User: The target is an OmpR/PhoB-type domain-containing protein from Alphaproteobacteria, and the binder is a nanobody.

Target sequence: MIILAADAVGAVSPQWNQGCDGFPQKLLGFLDLELDVITYRVRRNGRIIHLTPTAFRLLYHLIKNPRRVYSRDELKNAAWPHAVHVGPRTVDVHIGRLRTALNAVGGHNFIRTVRSVGYALAE

Starting nanobody: QLQLVESGGGLVQAGGSLRLSCTASGSWFLMGWFRQGPGKEREFVAVISWSGENTYYVDSVKGRFTISRDNAKNTLYLQMNSLKSEDTAVYYCAANRYAIKGSFDYWGKGTRVTVSS

Predicted complex (target, then binder):
């Protein structure tokens, strides 16, 4: 499956990571949504969410810049191999599956549709 | 307005215990405690994720301090046991809404803890 940890962790300020080696490299989050990029686990409000590899890659890309609206082309390029052609309907289907999986445990819907533009992870 | 309000600070004898609280408005992915001792820079103490599954402590407090949160009450706690004079500081609550960063965006005003010999 895809290796996400090295590219996702980014620069971490030394102020709070002194003495907690590895924490910033393991976890991405948005409110009650948590991604462990080493174990590929996703939790929503403490409950484990099982995602397909494509849904995981979409979520990973969205969570790196909350509130940013990503076009279907941007999401395609992030979640599918470059040599594989997928149409925008395929992106819509997988975003729908991701939304359903995240919402199945309850809580606020975080996958916002911006008509004619794309999708965002937002409150 | 988004605010973080600490409470529970005070004067305590070395070897004693104290529990700090931080009440927050809204939901926060990461919450943590920092402290600033006399003449020192602000330093990290502990951090906890939303679920509580991920906690981290500075080495000097491991085994003595326990961070926890109650998401129903939007409250962060720090249980401080076996206190030492070195723990004397103003303790600050801090929080971020998303994605791990090297710094926190939101801060409380702090609560003073004094550990006497």

Where does the nanobody sit?

Model: The site covers target strand residues L27 to F30, E34 and R43, along with loop residues including W16, F23, P24, L31, D32 and N45. Numbering is sequential along each chain, with no antibody scheme. All structures and outcomes here are computed rather than measured, so they may be mistaken. Each variant is compared with the reference, meaning the best design so far.

User: Binder G102 only grazes target Q15 and W16. What does G102→R do?

Model: The variant ranks about level with the reference, so glycine stays. R102 hydrogen-bonds through its backbone to target W16 and lies against W16, N17, P24 and Q25. The added contacts bring no clear gain, perhaps because ordering a long, flexible side chain has a cost.

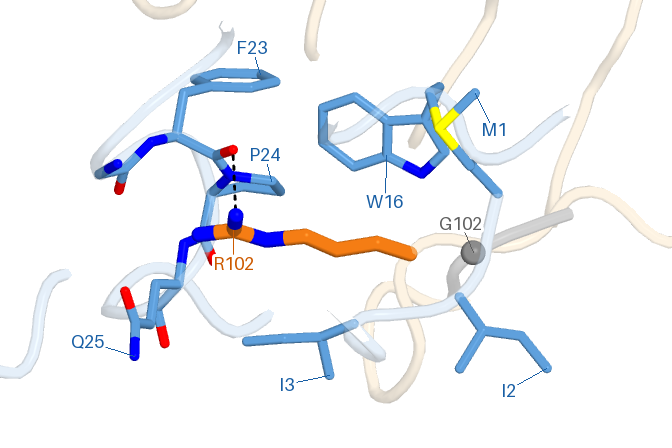
G102→R, with the old residue in gray, the new one in orange and target residues, including W16, P24 and Q25, in blue. Dashes in these pictures mark polar contacts in a single prediction; a bond that most other predictions lack is treated as absent in the text.

User: Binder S49 lightly touches target L27 and E34. How does S49→G fare?

Model: It underperforms in silico and is set aside. No reliable pose emerges, so its contacts are unknown. Glycine may loosen this stretch of the binder, or the serine hydroxyl may matter more than its light contact suggests.

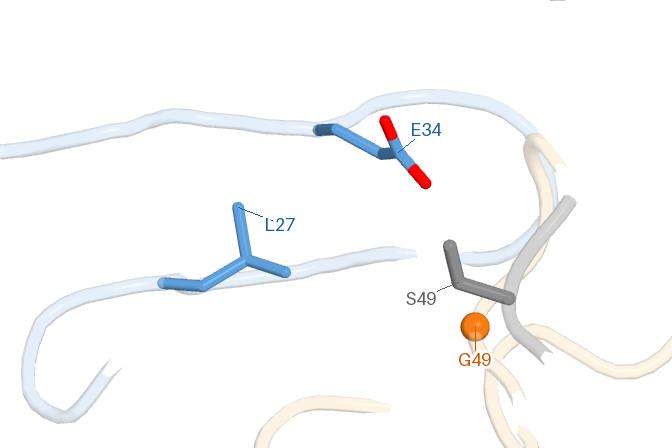
S49→G beside target L27 and E34.

User: What about S27→W? Binder S27 just brushes target L31.

Model: The predicted effect is negative, and serine is kept. The variant cannot be placed on the target with confidence. Possibly a large indole is hard to accommodate where a small polar side chain sits.

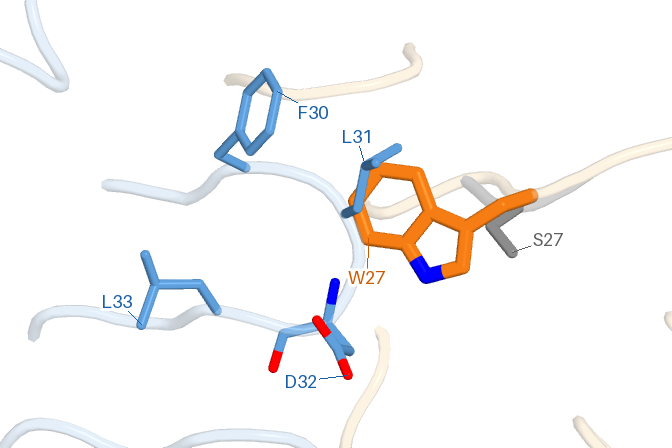
S27→W laid onto the earlier design's pose, with target F30, L31, D32 and L33.

User: Binder I100 has marginal contact with target L28. What happens with I100→V?

Model: The predicted effect is neutral, leaving the reference as it is. V100 makes only faint contact with target I63 and K64. Neither side chain is much engaged, which may be why removing one carbon matters little.

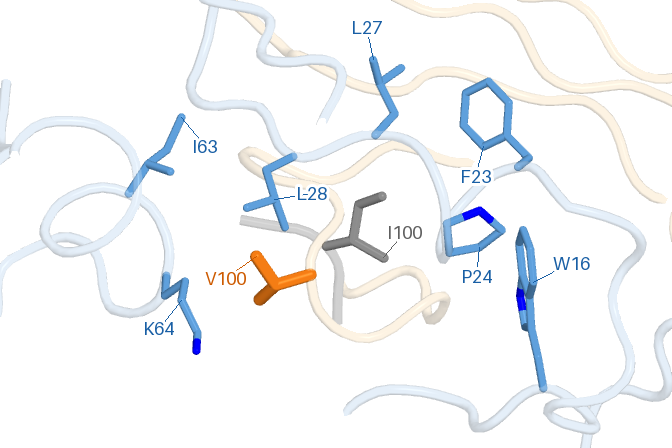
I100→V with target L27, L28, I63 and K64.

User: Binder F29 nestles against target L27, L28, G29, L31 and E34. How does F29→Y compare?

Model: It ranks lower, so phenylalanine remains. There is no dependable pose to inspect, but the original ring sits among several leucines, a setting that probably gives an added hydroxyl little room and poor compensation for leaving water.

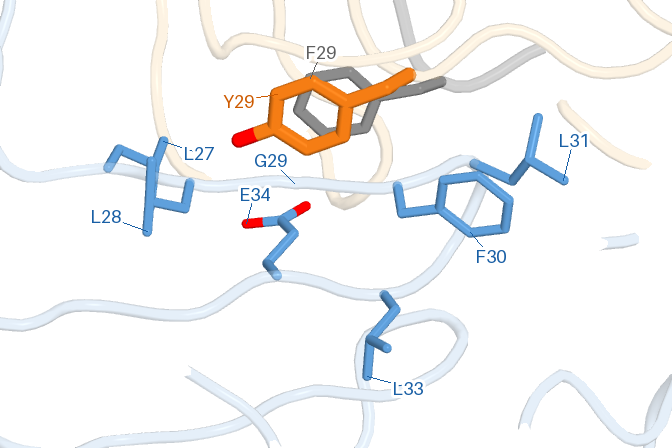
F29→Y among target L27, L28, G29, L31 and E34.

User: Binder A99 shares a backbone-to-backbone hydrogen bond with target G29. What does A99→G do?

Model: This variant outperforms the reference in silico and takes its place. G99 makes the same bond to target G29, which needs no side chain, so the contacts do not explain the gain.

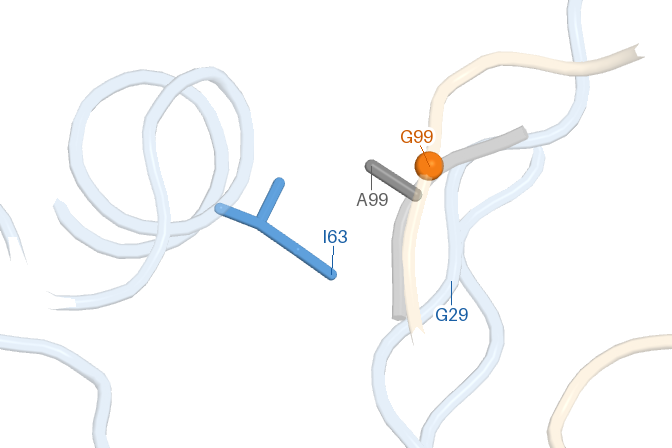
A99→G with target G29 and I63.

User: Binder W50 rests on target D32 and N45, hydrogen-bonds to N45, and bonds through its backbone to target E34. What about W50→Y?

Model: The two rank about the same, and tryptophan stays. Y50 reproduces all those contacts, suggesting that another aromatic ring with a polar group can do the same job.

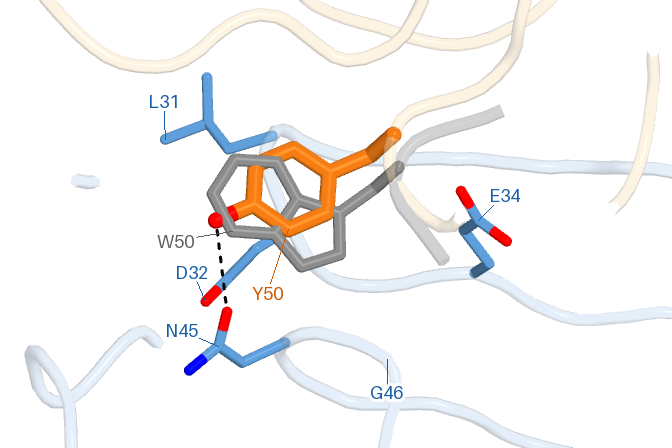
W50→Y near target D32, E34 and N45.

User: And W50→D, replacing that same tryptophan against target D32, E34 and N45?

Model: It ranks far lower and is dropped. No trustworthy pose is found. Aspartate removes the broad ring and would bring negative charge close to target D32 and E34, so lost packing and repulsion are both plausible causes.

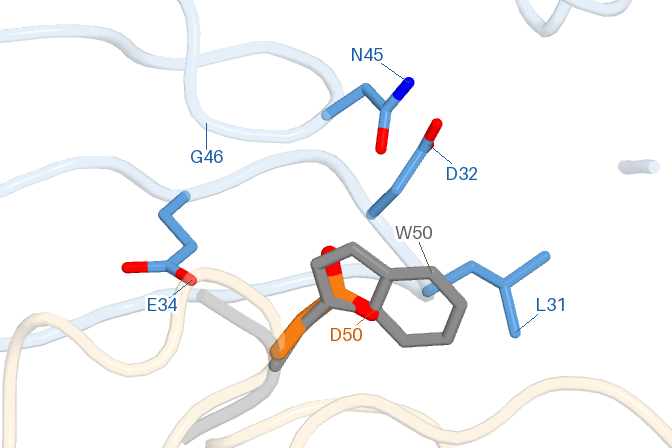
W50→D near target D32, E34 and N45.

User: Binder L30 leans on target F23. How does L30→W fare?

Model: The predicted effect is strongly negative, so leucine is retained. The variant's placement is uncertain. Tryptophan is hydrophobic too, but much larger and more rigid, and it may crowd the target's aromatic residues.

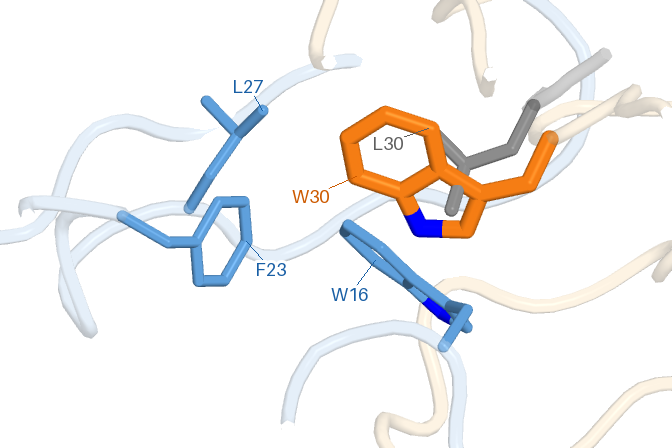
L30→W with target W16, F23 and L27.

User: Back at binder F29, which lies against target L27, L28, G29, L31 and E34, what does F29→H do?

Model: It underperforms by a wide margin in silico, and the reference stands. As with tyrosine, no convincing pose results. Both replacements are more polar rings, which suggests that this leucine-rich patch prefers a nonpolar one. Histidine also offers less surface for packing.

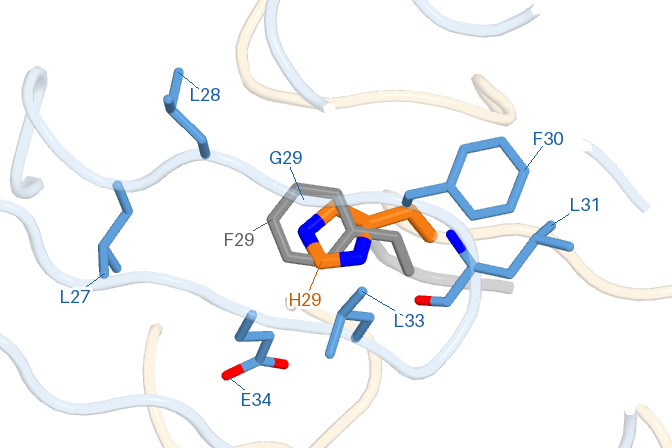
F29→H among target L27, L28, G29, L31 and E34.

User: In the current reference, binder G102 skims target W16 and N17. What about G102→E?

Model: The ranking is essentially unchanged, so the change is not adopted. E102 hydrogen-bonds to target Q15, rests against Q15 and N17, and pairs backbones with W16. Elsewhere, binder L30 gains contact with target W16, and binder I100 with target P24. Since arginine and glutamate both tie with glycine, this position appears indifferent to charge.

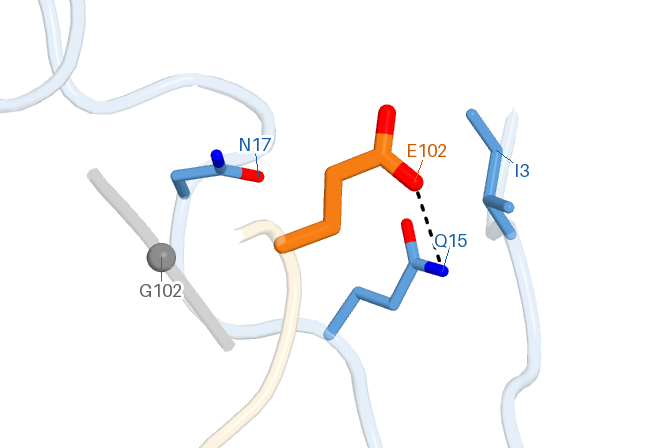
G102→E with the old binder laid onto the new pose, showing target I3, Q15 and N17.

User: Binder K101 hardly reaches target W16. How does K101→W compare?

Model: It performs on a par with the reference in silico, and lysine stays. The pose shifts, with W101 lying against target F23 and L27 and making a backbone-to-backbone hydrogen bond to L27. The rearrangement may cost as much as the new contacts provide.

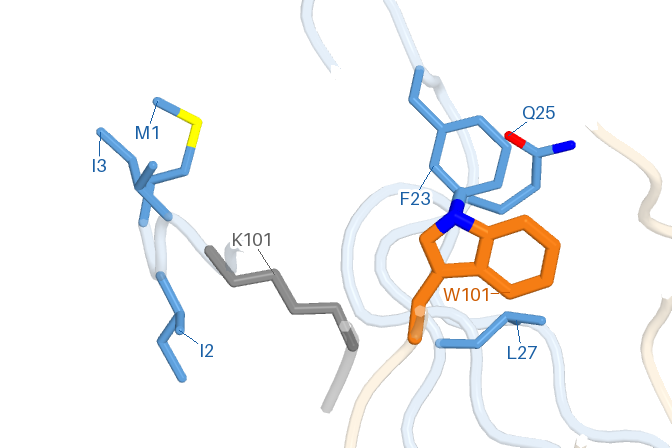
K101→W with target F23, Q25 and L27.

User: What does W50→M do, given the binder tryptophan's contacts with target D32, E34 and N45?

Model: Methionine ranks lower and is not kept. M50 still touches target D32 and keeps the backbone bond to E34, but loses both the packing and the hydrogen bond with N45. Taken with tyrosine and aspartate, this suggests a need for an aromatic side chain broad enough to span target D32 and N45.

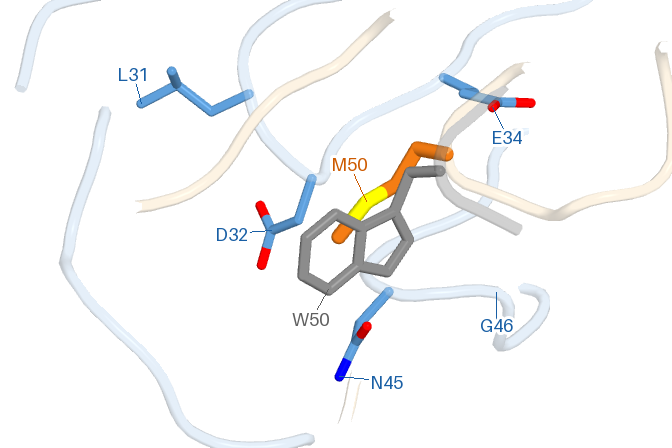
W50→M near target D32, E34 and N45.

User: Binder I100 now sits against target L28. What happens with I100→N?

Model: The predicted effect is positive, and this variant, carrying G99 and N100, becomes the reference. N100 hydrogen-bonds to the backbone of target P24 and L27, while binder W50 gains packing against target E34. An amide can engage backbone groups as neither isoleucine nor valine can, which may explain the gain in this setting.

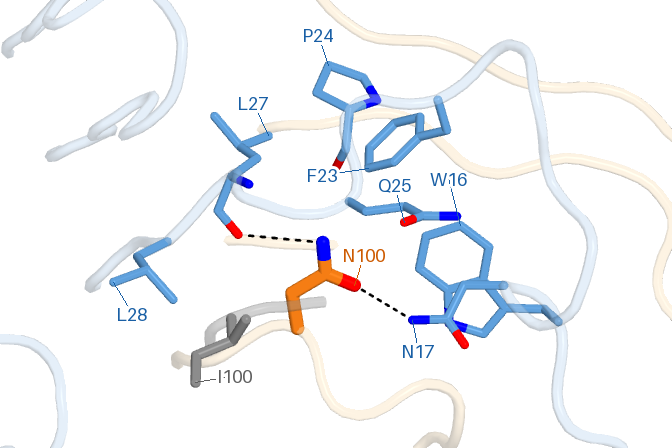
I100→N with target P24, L27 and L28.

User: Binder W28 makes only glancing contact with target L31. How does W28→T fare?

Model: It ranks higher, so T28 joins the reference. Threonine also just grazes target L31. Meanwhile, binder S27 loses its packing against target L31, and binder W50 loses its packing against target E34 and its hydrogen bond to N45. These contacts do not account for the improvement, though they suggest that the N45 bond is dispensable.

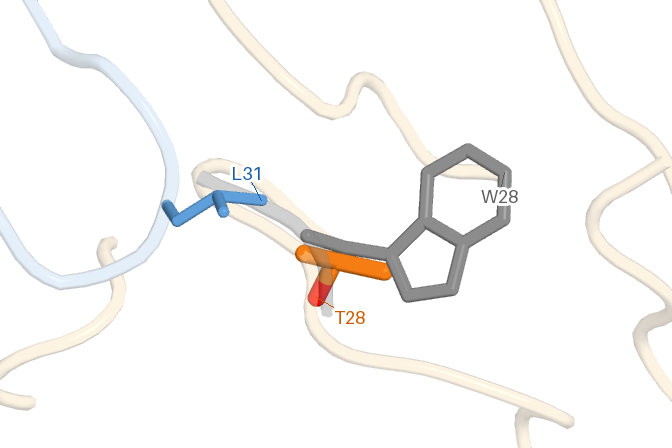
W28→T beside target L31.

User: Binder G99 pairs its backbone with that of target G29. What about G99→L?

Model: Leucine underperforms glycine in silico, and the reference is unchanged. L99 keeps the bond and presses on target L27, but the pose shifts. Binder F44 gains contact with target C20, and binder G102 a backbone hydrogen bond to target W16, while binder N100 loses its bonds to target P24 and L27. The shift suggests that leucine is too bulky to fit here without disturbing its neighbors.

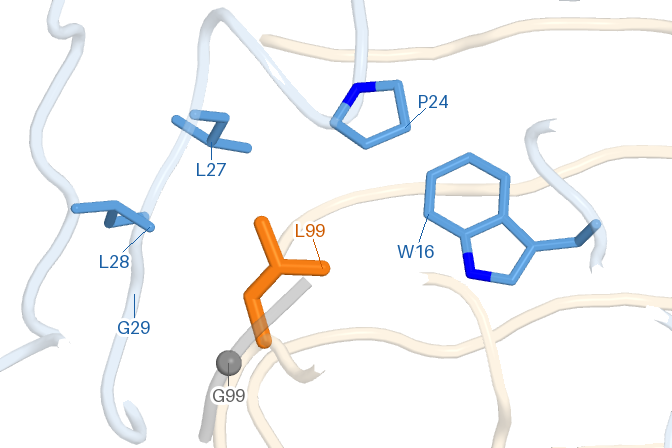
G99→L with target P24, L27, L28 and G29.

User: Binder S51 hydrogen-bonds to target E34 through both backbone and side chain. What does S51→Q do?

Model: The predicted effect is large and negative, so serine remains. Q51 keeps the backbone bond and lies against target E34 and R43, but the side-chain bond disappears, and binder E53 no longer rests on target R43. Glutamine is probably too long to reproduce serine's close fit to the carboxylate, and it may displace E53.

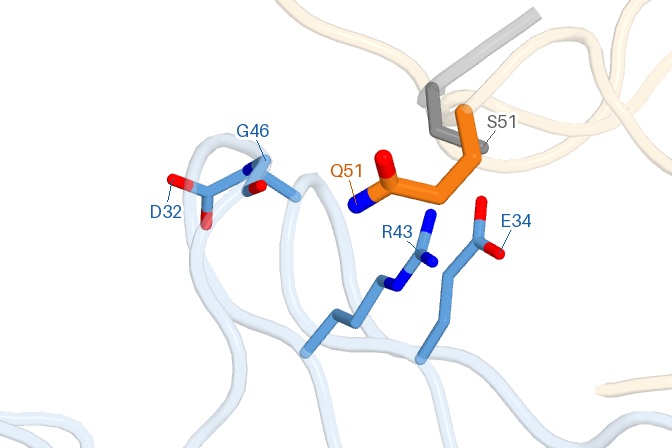
S51→Q near target D32, E34 and R43.

User: Binder E53 lies along target R43. How does E53→G compare?

Model: The variant ranks lower, and glutamate is kept. G53 has no consistent contact with the target. The likely cost is the loss of a side chain that both rests on the arginine and complements its positive charge.

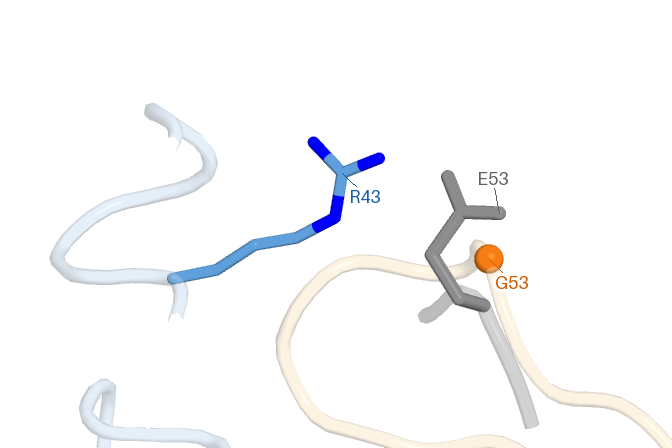
E53→G beside target R43.

User: And G99→T, where the binder's glycine has just its backbone bond to target G29?

Model: It outperforms the reference in silico and replaces it. T99 keeps that bond, adds a side-chain hydrogen bond to the backbone of target G29, and tucks against target L28. Binder N100 loses its bonds to target P24 and L27 here too, so that loss alone is unlikely to explain leucine's result. Threonine may suit the position because it is compact and has a hydroxyl, which alanine, glycine and leucine all lack.

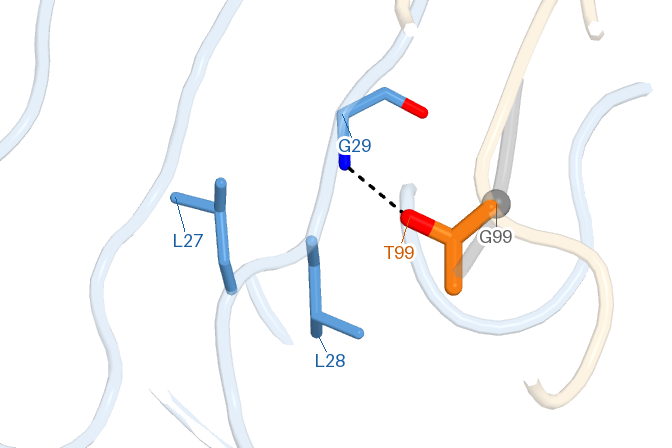
G99→T with target L27, L28 and G29.

User: Which design is best overall?

Model: The one carrying W28→T, A99→T and I100→N relative to the start. It ranks far higher than the starting nanobody, and its interface is predicted with confidence.

Its sequence: QLQLVESGGGLVQAGGSLRLSCTASGSTFLMGWFRQGPGKEREFVAVISWSGENTYYVDSVKGRFTISRDNAKNTLYLQMNSLKSEDTAVYYCAANRYTNKGSFDYWGKGTRVTVSS

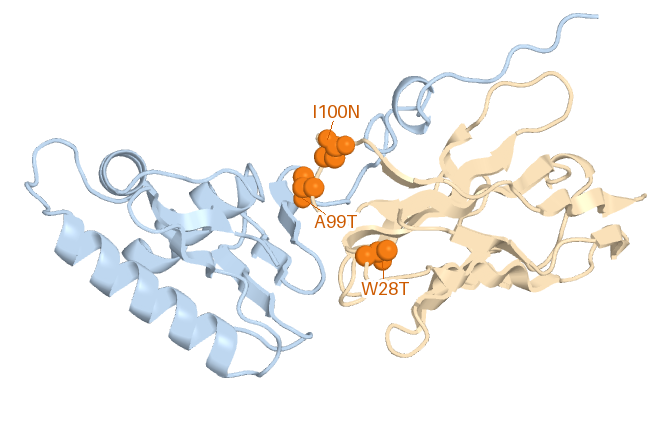
The whole final complex, with the target in pale blue, the binder in pale orange and the side chains that differ from the start as orange spheres.

User: What does this target want from a binder?

Model: The predictions favor a nonpolar ring and backbone pairing along target L27 to L31. Binder F29 supplies the ring, while binder T99 and R97 pair with the backbones of target G29 and L31, respectively. A compact side chain with a hydroxyl does best at binder position 99. Threonine is preferred over tryptophan at 28, and asparagine over isoleucine at 100, although the final contacts explain neither preference.

Around target D32, E34, R43 and N45, they favor tryptophan or tyrosine at binder position 50, serines at 49 and 51 that hydrogen-bond to target E34, and glutamate at 53, which forms a salt bridge with target R43 in the final model.

That model also surrounds target W16 with binder L30, F34, F44, V47 and F104, and places binder Y56 against target F23 and binder Y98 against target F30. Of these, only L30 is varied, so the others' importance is inferred from structure alone.

The predictions argue against polar rings at binder position 29, tryptophan at 27 or 30, leucine at 99, glutamine at 51, glycine at 49 or 53, and methionine or especially aspartate at 50. Larger side chains at 101 and 102 are tolerated, but their extra contacts bring no clear gain in predicted binding.